# Side-chain mutations in a minibinder against the 2-halobenzoate 1,2-dioxygenase small subunit

The site addressed on the small subunit of 2-halobenzoate 1,2-dioxygenase posed a problem of mixed chemistry. Nonpolar side chains lay among acidic and basic ones, so a binder had to cover greasy surface without leaving charges buried and unpaired.

Target sequence: MTSLESSYLDVVAFIFREARLLDDRSWDEWLECYDPEAVFWMPCWDDADTLVDDPRKHVSLIYYSDRMGLEDRVFRLRSERSGASTPEPRTTHNIANVEILERTERQIEARFNWHTMNYRYKLLDHYFGTSFYTLKVSSSGLSILNKKVVLKNDLIHQVIDVYHV

Starting binder, 86 residues: EDLDEVVAAARRQYRRYAPRLPLLILHVPAEDGESVAAEVGESRDTPAVRRILEELGADEALLLPDGVVLAKFGGNYYLFVPPEPR

Structure prediction before any mutation:
Amino acid sequence: MTSLESSYLDVVAFIFREARLLDDRSWDEWLECYDPEAVFWMPCWDDADTLVDDPRKHVSLIYYSDRMGLEDRVFRLRSERSGASTPEPRTTHNIANVEILERTERQIEARFNWHTMNYRYKLLDHYFGTSFYTLKVSSSGLSILNKKVVLKNDLIHQVIDVYHV
Amino acid sequence: EDLDEVVAAARRQYRRYAPRLPLLILHVPAEDGESVAAEVGESRDTPAVRRILEELGADEALLLPDGVVLAKFGGNYYLFVPPEPR
């Protein structure tokens, strides 16, 4: 298998695994997919149906400038689960159309389409969009340096969280 | 962005994303959060502000116009955007 072919299959496997870890609520393993300096960003759409392009100038649905934000969110998710009679959400992340956009010895940039079905409170919700990953390449494998999530449905029925995307 | 711009953005995004939700939470750029916090200074002690401080464990919570609350958790700022006042 050529270096290019191996790299594509490695990227696909990584993205599928990260999504599965969310569906399985394997929070510690999911966090380990991220570099400590990883940025996680879900921009808002503006009134002209244009995607906001700078998280430092405008509000975002989610923006963490490093992995600590994700760690704090996971901690709160675990604490919320201990609340009485609160059902756990059930999700499946469906990933398609993975493309490598750019590659160097140290980084891979990829995009893919995704669709998450979320079931909670006997309601089925759908979230869908395109995500853009910058992956760090190291001897230990791949990790996320940047995750940009473009949510394309701009009407949501629950407070959006990391496991919806 | 200044205080008025931040609140306007929060209301615009609430109407777009979450008009049927009791709450939308947005993330604010750190510079904007710091600037707005400095402009507001001290906040009224309201049930919403107390809940965010006491139940959610925010380091700071400031009431903004239109019922929006700016909250700080660690180095991160958030807007808690309830339904529009009547």

All structures and outcomes were computed, with each variant judged on its predicted interface and not by experiment. Each was built on the best design so far and compared with it. Mutated residues belong to the binder.

## Methionine in place of Glu1

At the binder's amino terminus, Glu1 only grazed target Lys57 and His58. The modelled interface improved greatly, and the mutation was carried forward. Met1 rested against target His58, while binder Ala9 gained contact with target Val59 and binder Pro29 left target Lys57. A flexible, uncharged side chain probably covered the histidine ring better than a strongly hydrated carboxylate could.

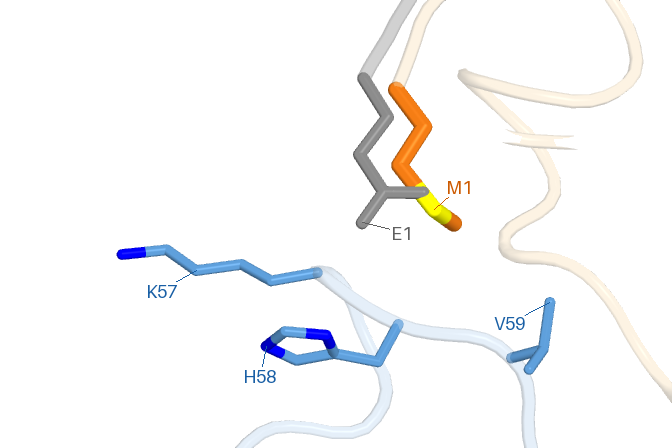
Methionine (orange) in place of Glu1 (gray), with target Lys57, His58 and Val59 in blue. In every panel, a dashed line is a polar contact in that particular model; the text follows the consensus of the predictions, so the two can differ.

## Glutamine in place of His27

His27, in the first strand, paired its backbone with that of target Ser60, lay against Ile62, Tyr63 and Tyr64, and hydrogen-bonded to the Tyr63 backbone. Predicted binding was essentially unchanged, and histidine stayed. Glutamine reproduced these interactions, suggesting that the imidazole ring itself was dispensable.

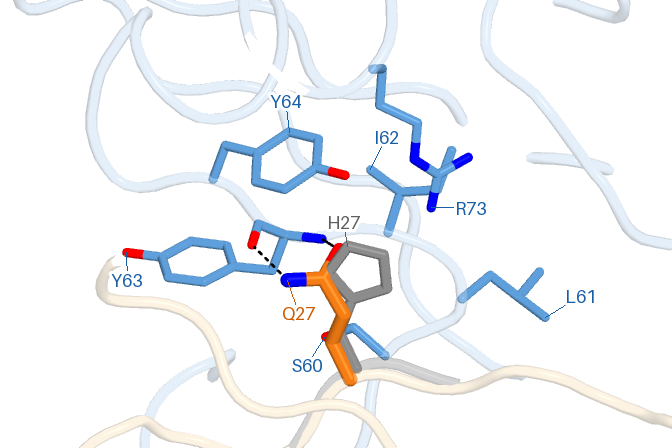
Glutamine in place of His27, beside target Ser60 through Tyr64.

## Methionine in place of Leu26 and leucine in place of Asn76

Leu26, in the first strand, sat against target Val59 and Leu61, and Asn76, in the fourth, against target Tyr64. This variant was a poorer predicted binder and was dropped. Leu76 still met Tyr64, but Met26 lost Leu61. That loss was a plausible cause, although the mutations were not tested separately.

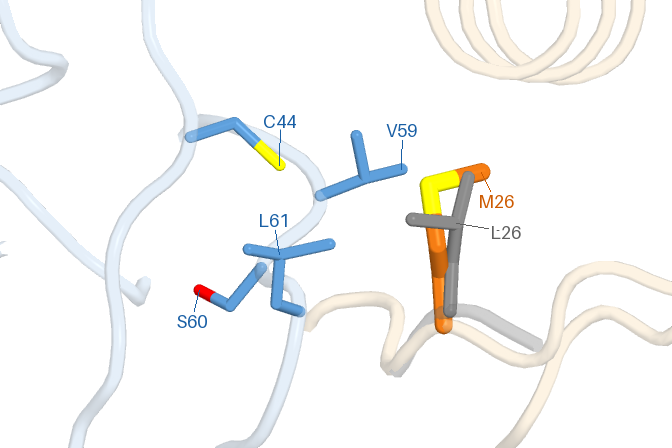
Methionine in place of Leu26, with target Cys44, Val59, Ser60 and Leu61.

## Methionine in place of Leu23

The loop residue Leu23 made glancing contact with target Val159. The calculation showed no real preference, so leucine remained. Methionine was equally peripheral, which probably explained the indifference.

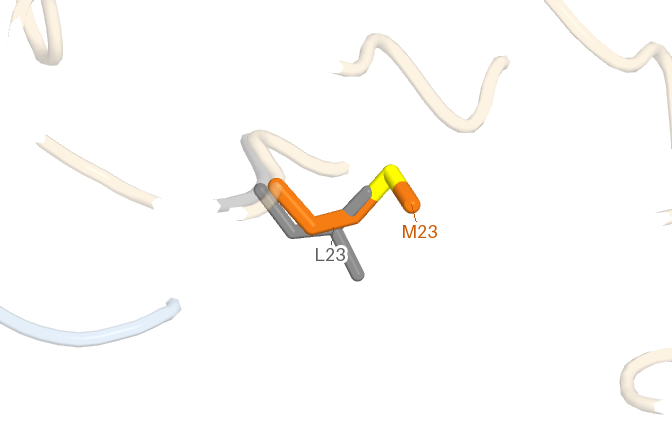
Methionine in place of Leu23, with no target residue near enough to draw.

## Threonine in place of Ala9

Ala9, in the first helix, touched target Val59. The modelled interface held steady, and alanine was retained. Threonine kept the contact, and binder Pro29 regained target Lys57. There appeared to be room for a slightly larger side chain, but no reward.

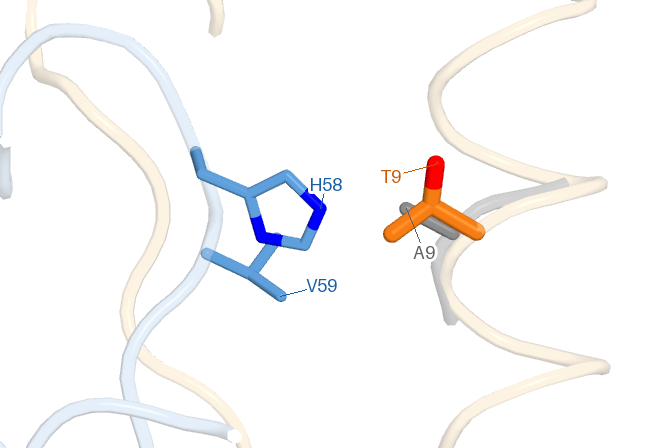
Threonine in place of Ala9, near target His58 and Val59.

## Valine in place of Leu26

Leu26 spanned target Val59 and Leu61. The mutation was predicted to diminish binding and was not kept. The shorter valine reached only Val59, as methionine had, suggesting that leucine's length and branching together let it cover both residues.

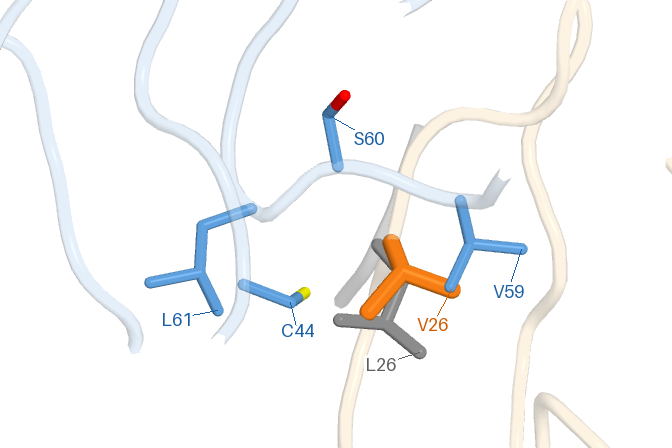
Valine in place of Leu26, facing target Cys44, Val59, Ser60 and Leu61.

## Tryptophan in place of Met1

Met1 lay against target His58. With tryptophan the modelled interface deteriorated sharply, and methionine stayed. Trp1 touched both His58 and Val59 of the target, but binder Ala9 lost Val59. The rigid indole may have crowded the first helix away from that residue.

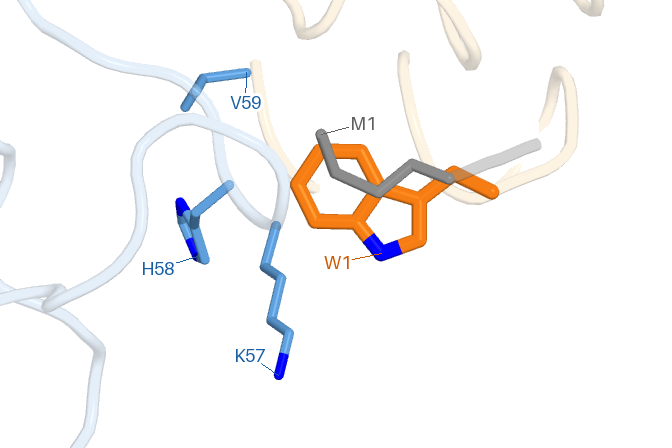
Tryptophan in place of Met1, alongside target Lys57, His58 and Val59.

## Glutamate in place of Leu56

Leu56, in the third helix, hydrogen-bonded through its backbone to target Arg76. The calculation favored the mutation, which was adopted. Glu56 made the same backbone bond, so the contacts did not explain the gain. Longer-range attraction to the arginine was one possibility.

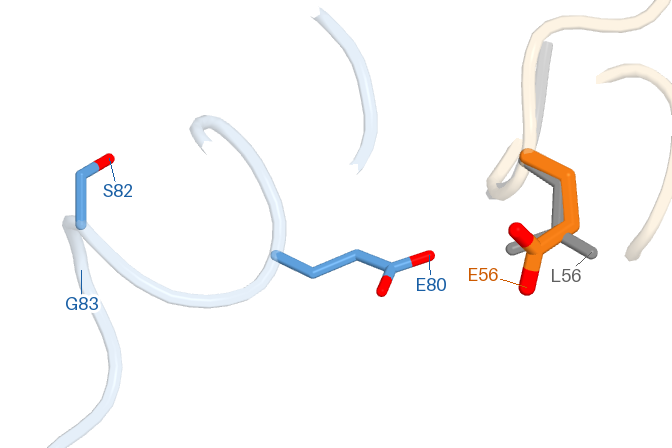
Glutamate in place of Leu56, near target Glu80, Ser82 and Gly83.

## Leucine in place of Gln13

From the first helix, Gln13 contacted target Cys44 and hydrogen-bonded to the backbone of target Trp45. The variant was a comparable predicted binder and was not taken forward. Leucine kept Cys44 but gave up the hydrogen bond. Binder Arg12 gained target Asp47, while binder Ala9 and Leu26 lost target Val59. Nonpolar packing and the new contact may have offset these losses.

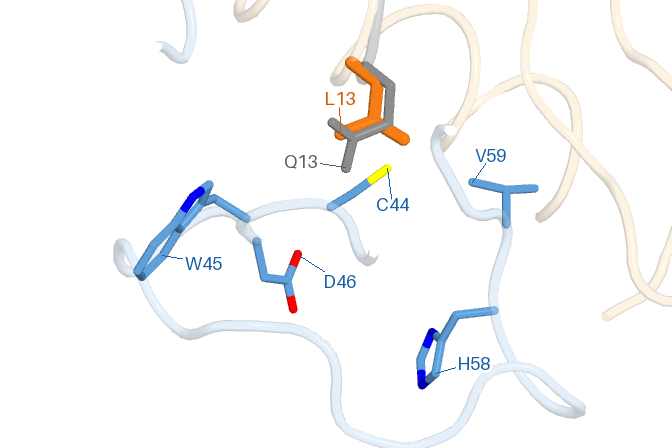
Leucine in place of Gln13, with target Cys44, Trp45, Asp46, His58 and Val59.

## Glutamate in place of Tyr78

Tyr78, in the fourth strand, formed a hydrogen bond with target Tyr64. This mutation was predicted to boost binding and joined the best design so far. Glu78 formed a salt bridge with target Arg76 instead, and pairing that charge was probably worth more than the neutral bond it replaced.

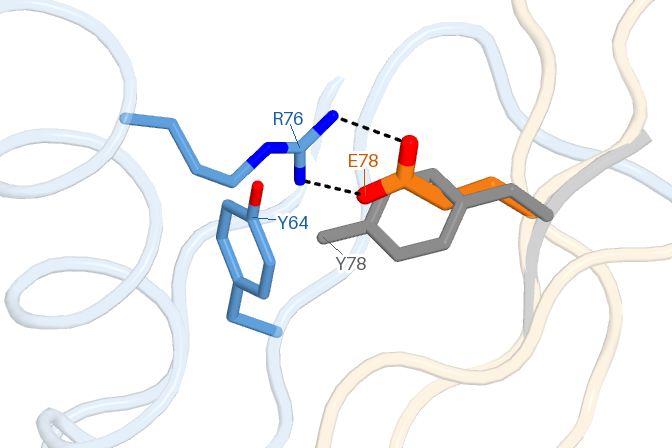
Glutamate in place of Tyr78, with target Tyr64 and Arg76.

## Tryptophan in place of Phe80

Phe80, further along the fourth strand, just brushed target Arg76. The variant was disfavored by the calculation and set aside. Tryptophan engaged the arginine no better, binder Glu56 now lay near the like charge of target Glu80, and binder Pro29 lost target His58. The larger ring may have shifted the binder unfavorably.

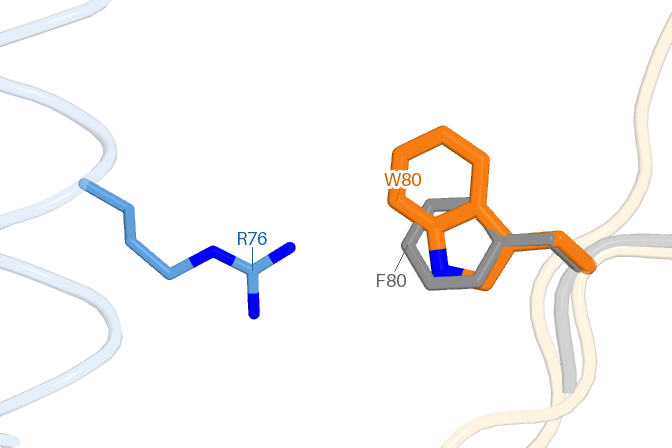
Tryptophan in place of Phe80, near target Arg76.

## Glutamine in place of Tyr17 and tyrosine in place of His27

Tyr17, in the first helix, nestled among target Cys44, Leu61, Asp154 and Ile156, hydrogen-bonded to the Trp45 backbone, and paired backbones with Ile156. His27 held the target strand from Ser60 to Tyr64. Predicted binding fell steeply, and neither mutation was kept. The binder could not be placed reliably, so its new contacts were unknown. Losing the ring at position 17, adding bulk at 27, or both could have been responsible.

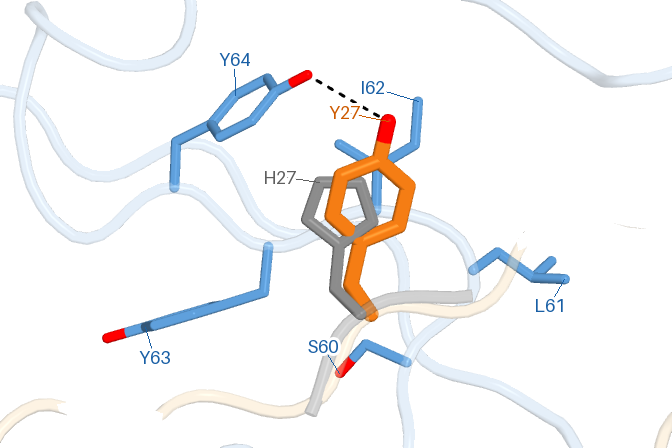
Tyrosine in place of His27, beside target Ser60 through Tyr64.

## Aspartate in place of Phe73

Phe73, in the third strand, leaned on target Arg76. The result was a much poorer predicted binder, and phenylalanine remained. Asp73 found no stable partner, binder Glu78 lost its salt bridge, and binder Asn76 left target Tyr64. New contacts from binder Met1 and Arg20 did not compensate. The ring probably helped position the arginine, a role that another negative charge could not fill.

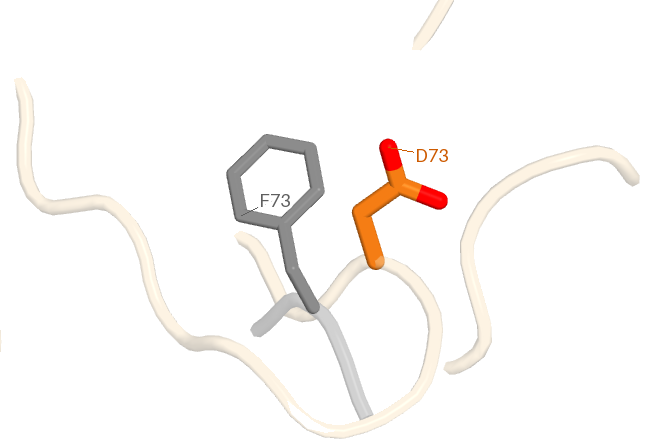
Aspartate in place of Phe73, with the earlier binder superimposed on the new pose and no target residue near enough to draw.

## Phenylalanine in place of Leu79

Leu79, in the fourth strand, scarcely reached target Val59. The calculation strongly disfavored the mutation, which was discarded. Phe79 settled onto Val59 and binder Pro29 gained target Lys57 and Val59, but binder Met1 lost target His58 and binder Ala9 lost Val59. As with tryptophan at position 1, a bulky ring near Val59 seemed to displace existing packing.

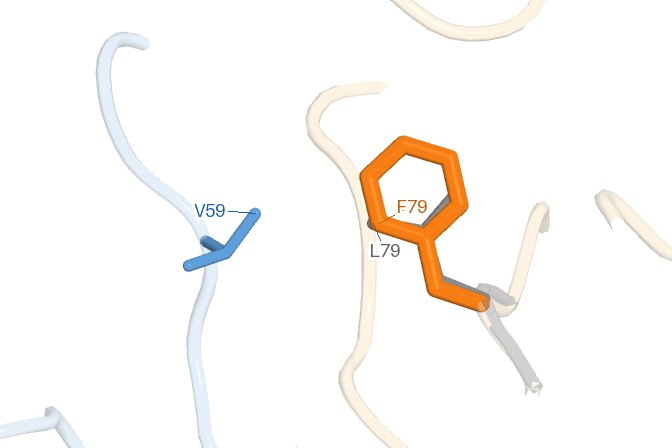
Phenylalanine in place of Leu79, next to target Val59.

## Lysine in place of Leu26 and aspartate in place of Glu55

Leu26 covered target Val59 and Leu61, while Glu55, in the third helix, lightly touched target Arg81. The modelled interface deteriorated markedly, and both mutations were dropped. Lys26 retained only Leu61, and Asp55 had no persistent contact. A charge on the nonpolar patch was likely costly, although its effect was not isolated.

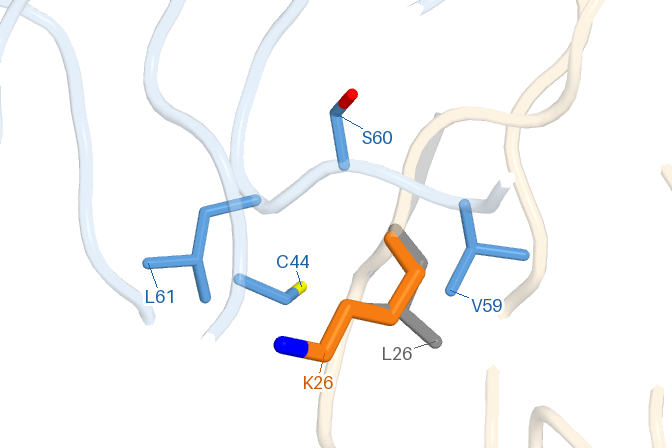
Lysine in place of Leu26, with target Cys44, Val59, Ser60 and Leu61.

## Isoleucine in place of Asp32

Asp32, in the second helix, made marginal contact with target Arg56. Predicted binding hardly moved, so aspartate stayed. Ile32 met target Lys57 and binder Val28 gained target Val59, while binder Pro29 lost target His58. These exchanges may have roughly cancelled.

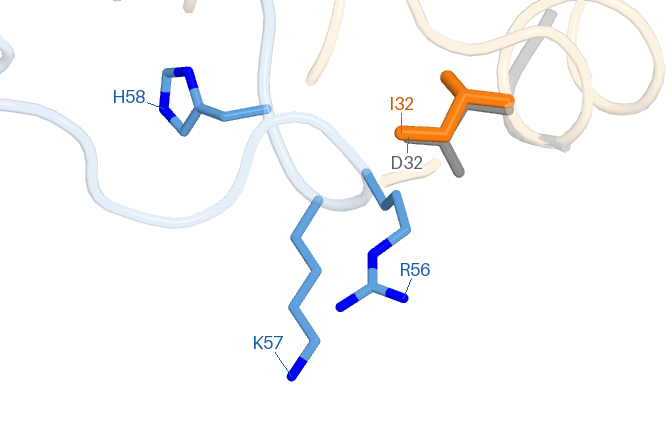
Isoleucine in place of Asp32, near target Arg56, Lys57 and His58.

## Asparagine in place of Leu21 and isoleucine in place of Pro29

Both positions lay in loops, Leu21 against target Ile156, His157 and Gln158, and Pro29 against target Arg56 and His58. The variant was a better predicted binder, and both mutations were carried forward. Asn21 kept His157 and hydrogen-bonded to the Ile156 backbone. Ile29 contacted target Pro55, Arg56 and Tyr63, and binder Val28 gained target Val59. The new hydrogen bond, the broader packing, or both may have contributed.

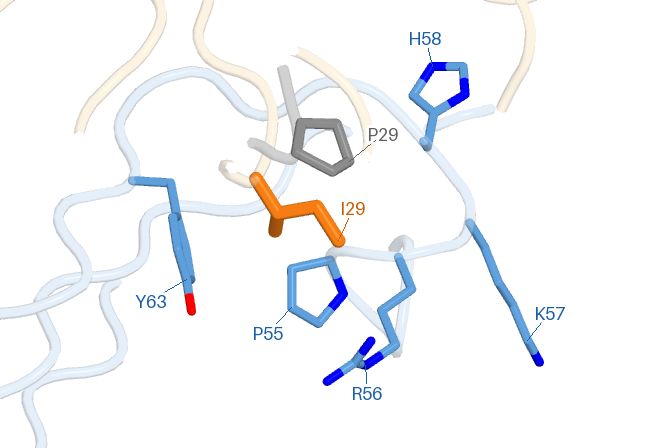
Isoleucine in place of Pro29, with target Pro55 through His58 and Tyr63.

## Asparagine in place of Arg16

Arg16, in the first helix, formed a salt bridge with target Asp154, hydrogen-bonded to the Trp45 and Asp46 backbones, and lay along Trp45 and Asp47. The mutation was predicted to diminish binding severely, and arginine was retained. No dependable binding geometry emerged. Short, neutral asparagine presumably could neither span these acidic loops nor pair with their charge.

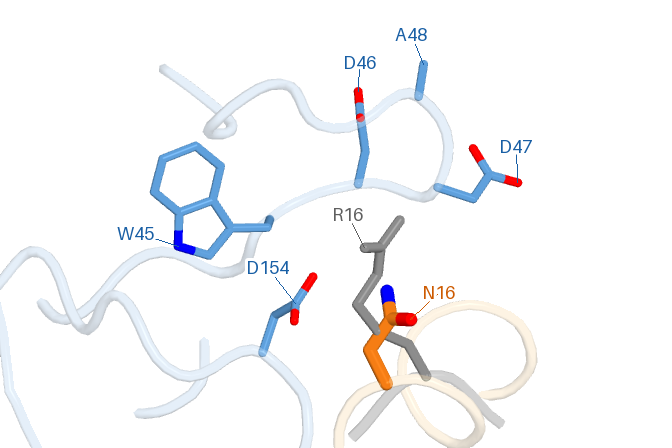
Asparagine in place of Arg16, with target Trp45 through Ala48 and Asp154.

## The best design and the preferences of the site

The best design overall carried methionine in place of Glu1, asparagine in place of Leu21, isoleucine in place of Pro29, and glutamate in place of both Leu56 and Tyr78. It was a far better predicted binder than the starting design, and its interface was modelled with confidence.

Final sequence: MDLDEVVAAARRQYRRYAPRNPLLILHVIAEDGESVAAEVGESRDTPAVRRILEEEGADEALLLPDGVVLAKFGGNYELFVPPEPR

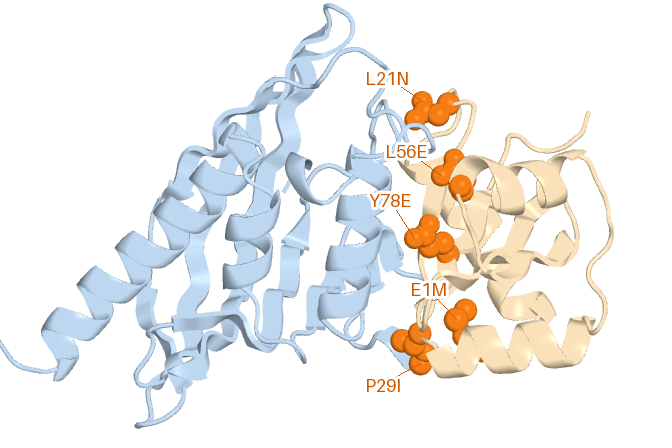
The final complex, with the target in pale blue, the binder in pale orange and side chains that differ from the start as orange spheres.

At the center of the interface, the predictions favored a long, positive side chain at binder position 16 for the target's acidic loops, and leucine at 26 across target Val59 and Leu61. Histidine or glutamine served at 27 along the target strand. Tyrosine at 17 made extensive contacts, although it was never changed alone.

Around target Arg76, the predictions favored an aromatic ring at binder position 73 and glutamates at 56 and 78, both of which formed salt bridges with the arginine in the final model. They also preferred flexible methionine at 1 and, as a pair, hydrogen-bonding asparagine at 21 with nonpolar isoleucine at 29. Positions 9, 13, 23 and 32 tolerated the mutations tried.

The calculations argued against larger aromatic residues at binder positions 1, 79 and 80, against shortening Leu26, and against giving up the charge and reach of Arg16 or the ring of Phe73.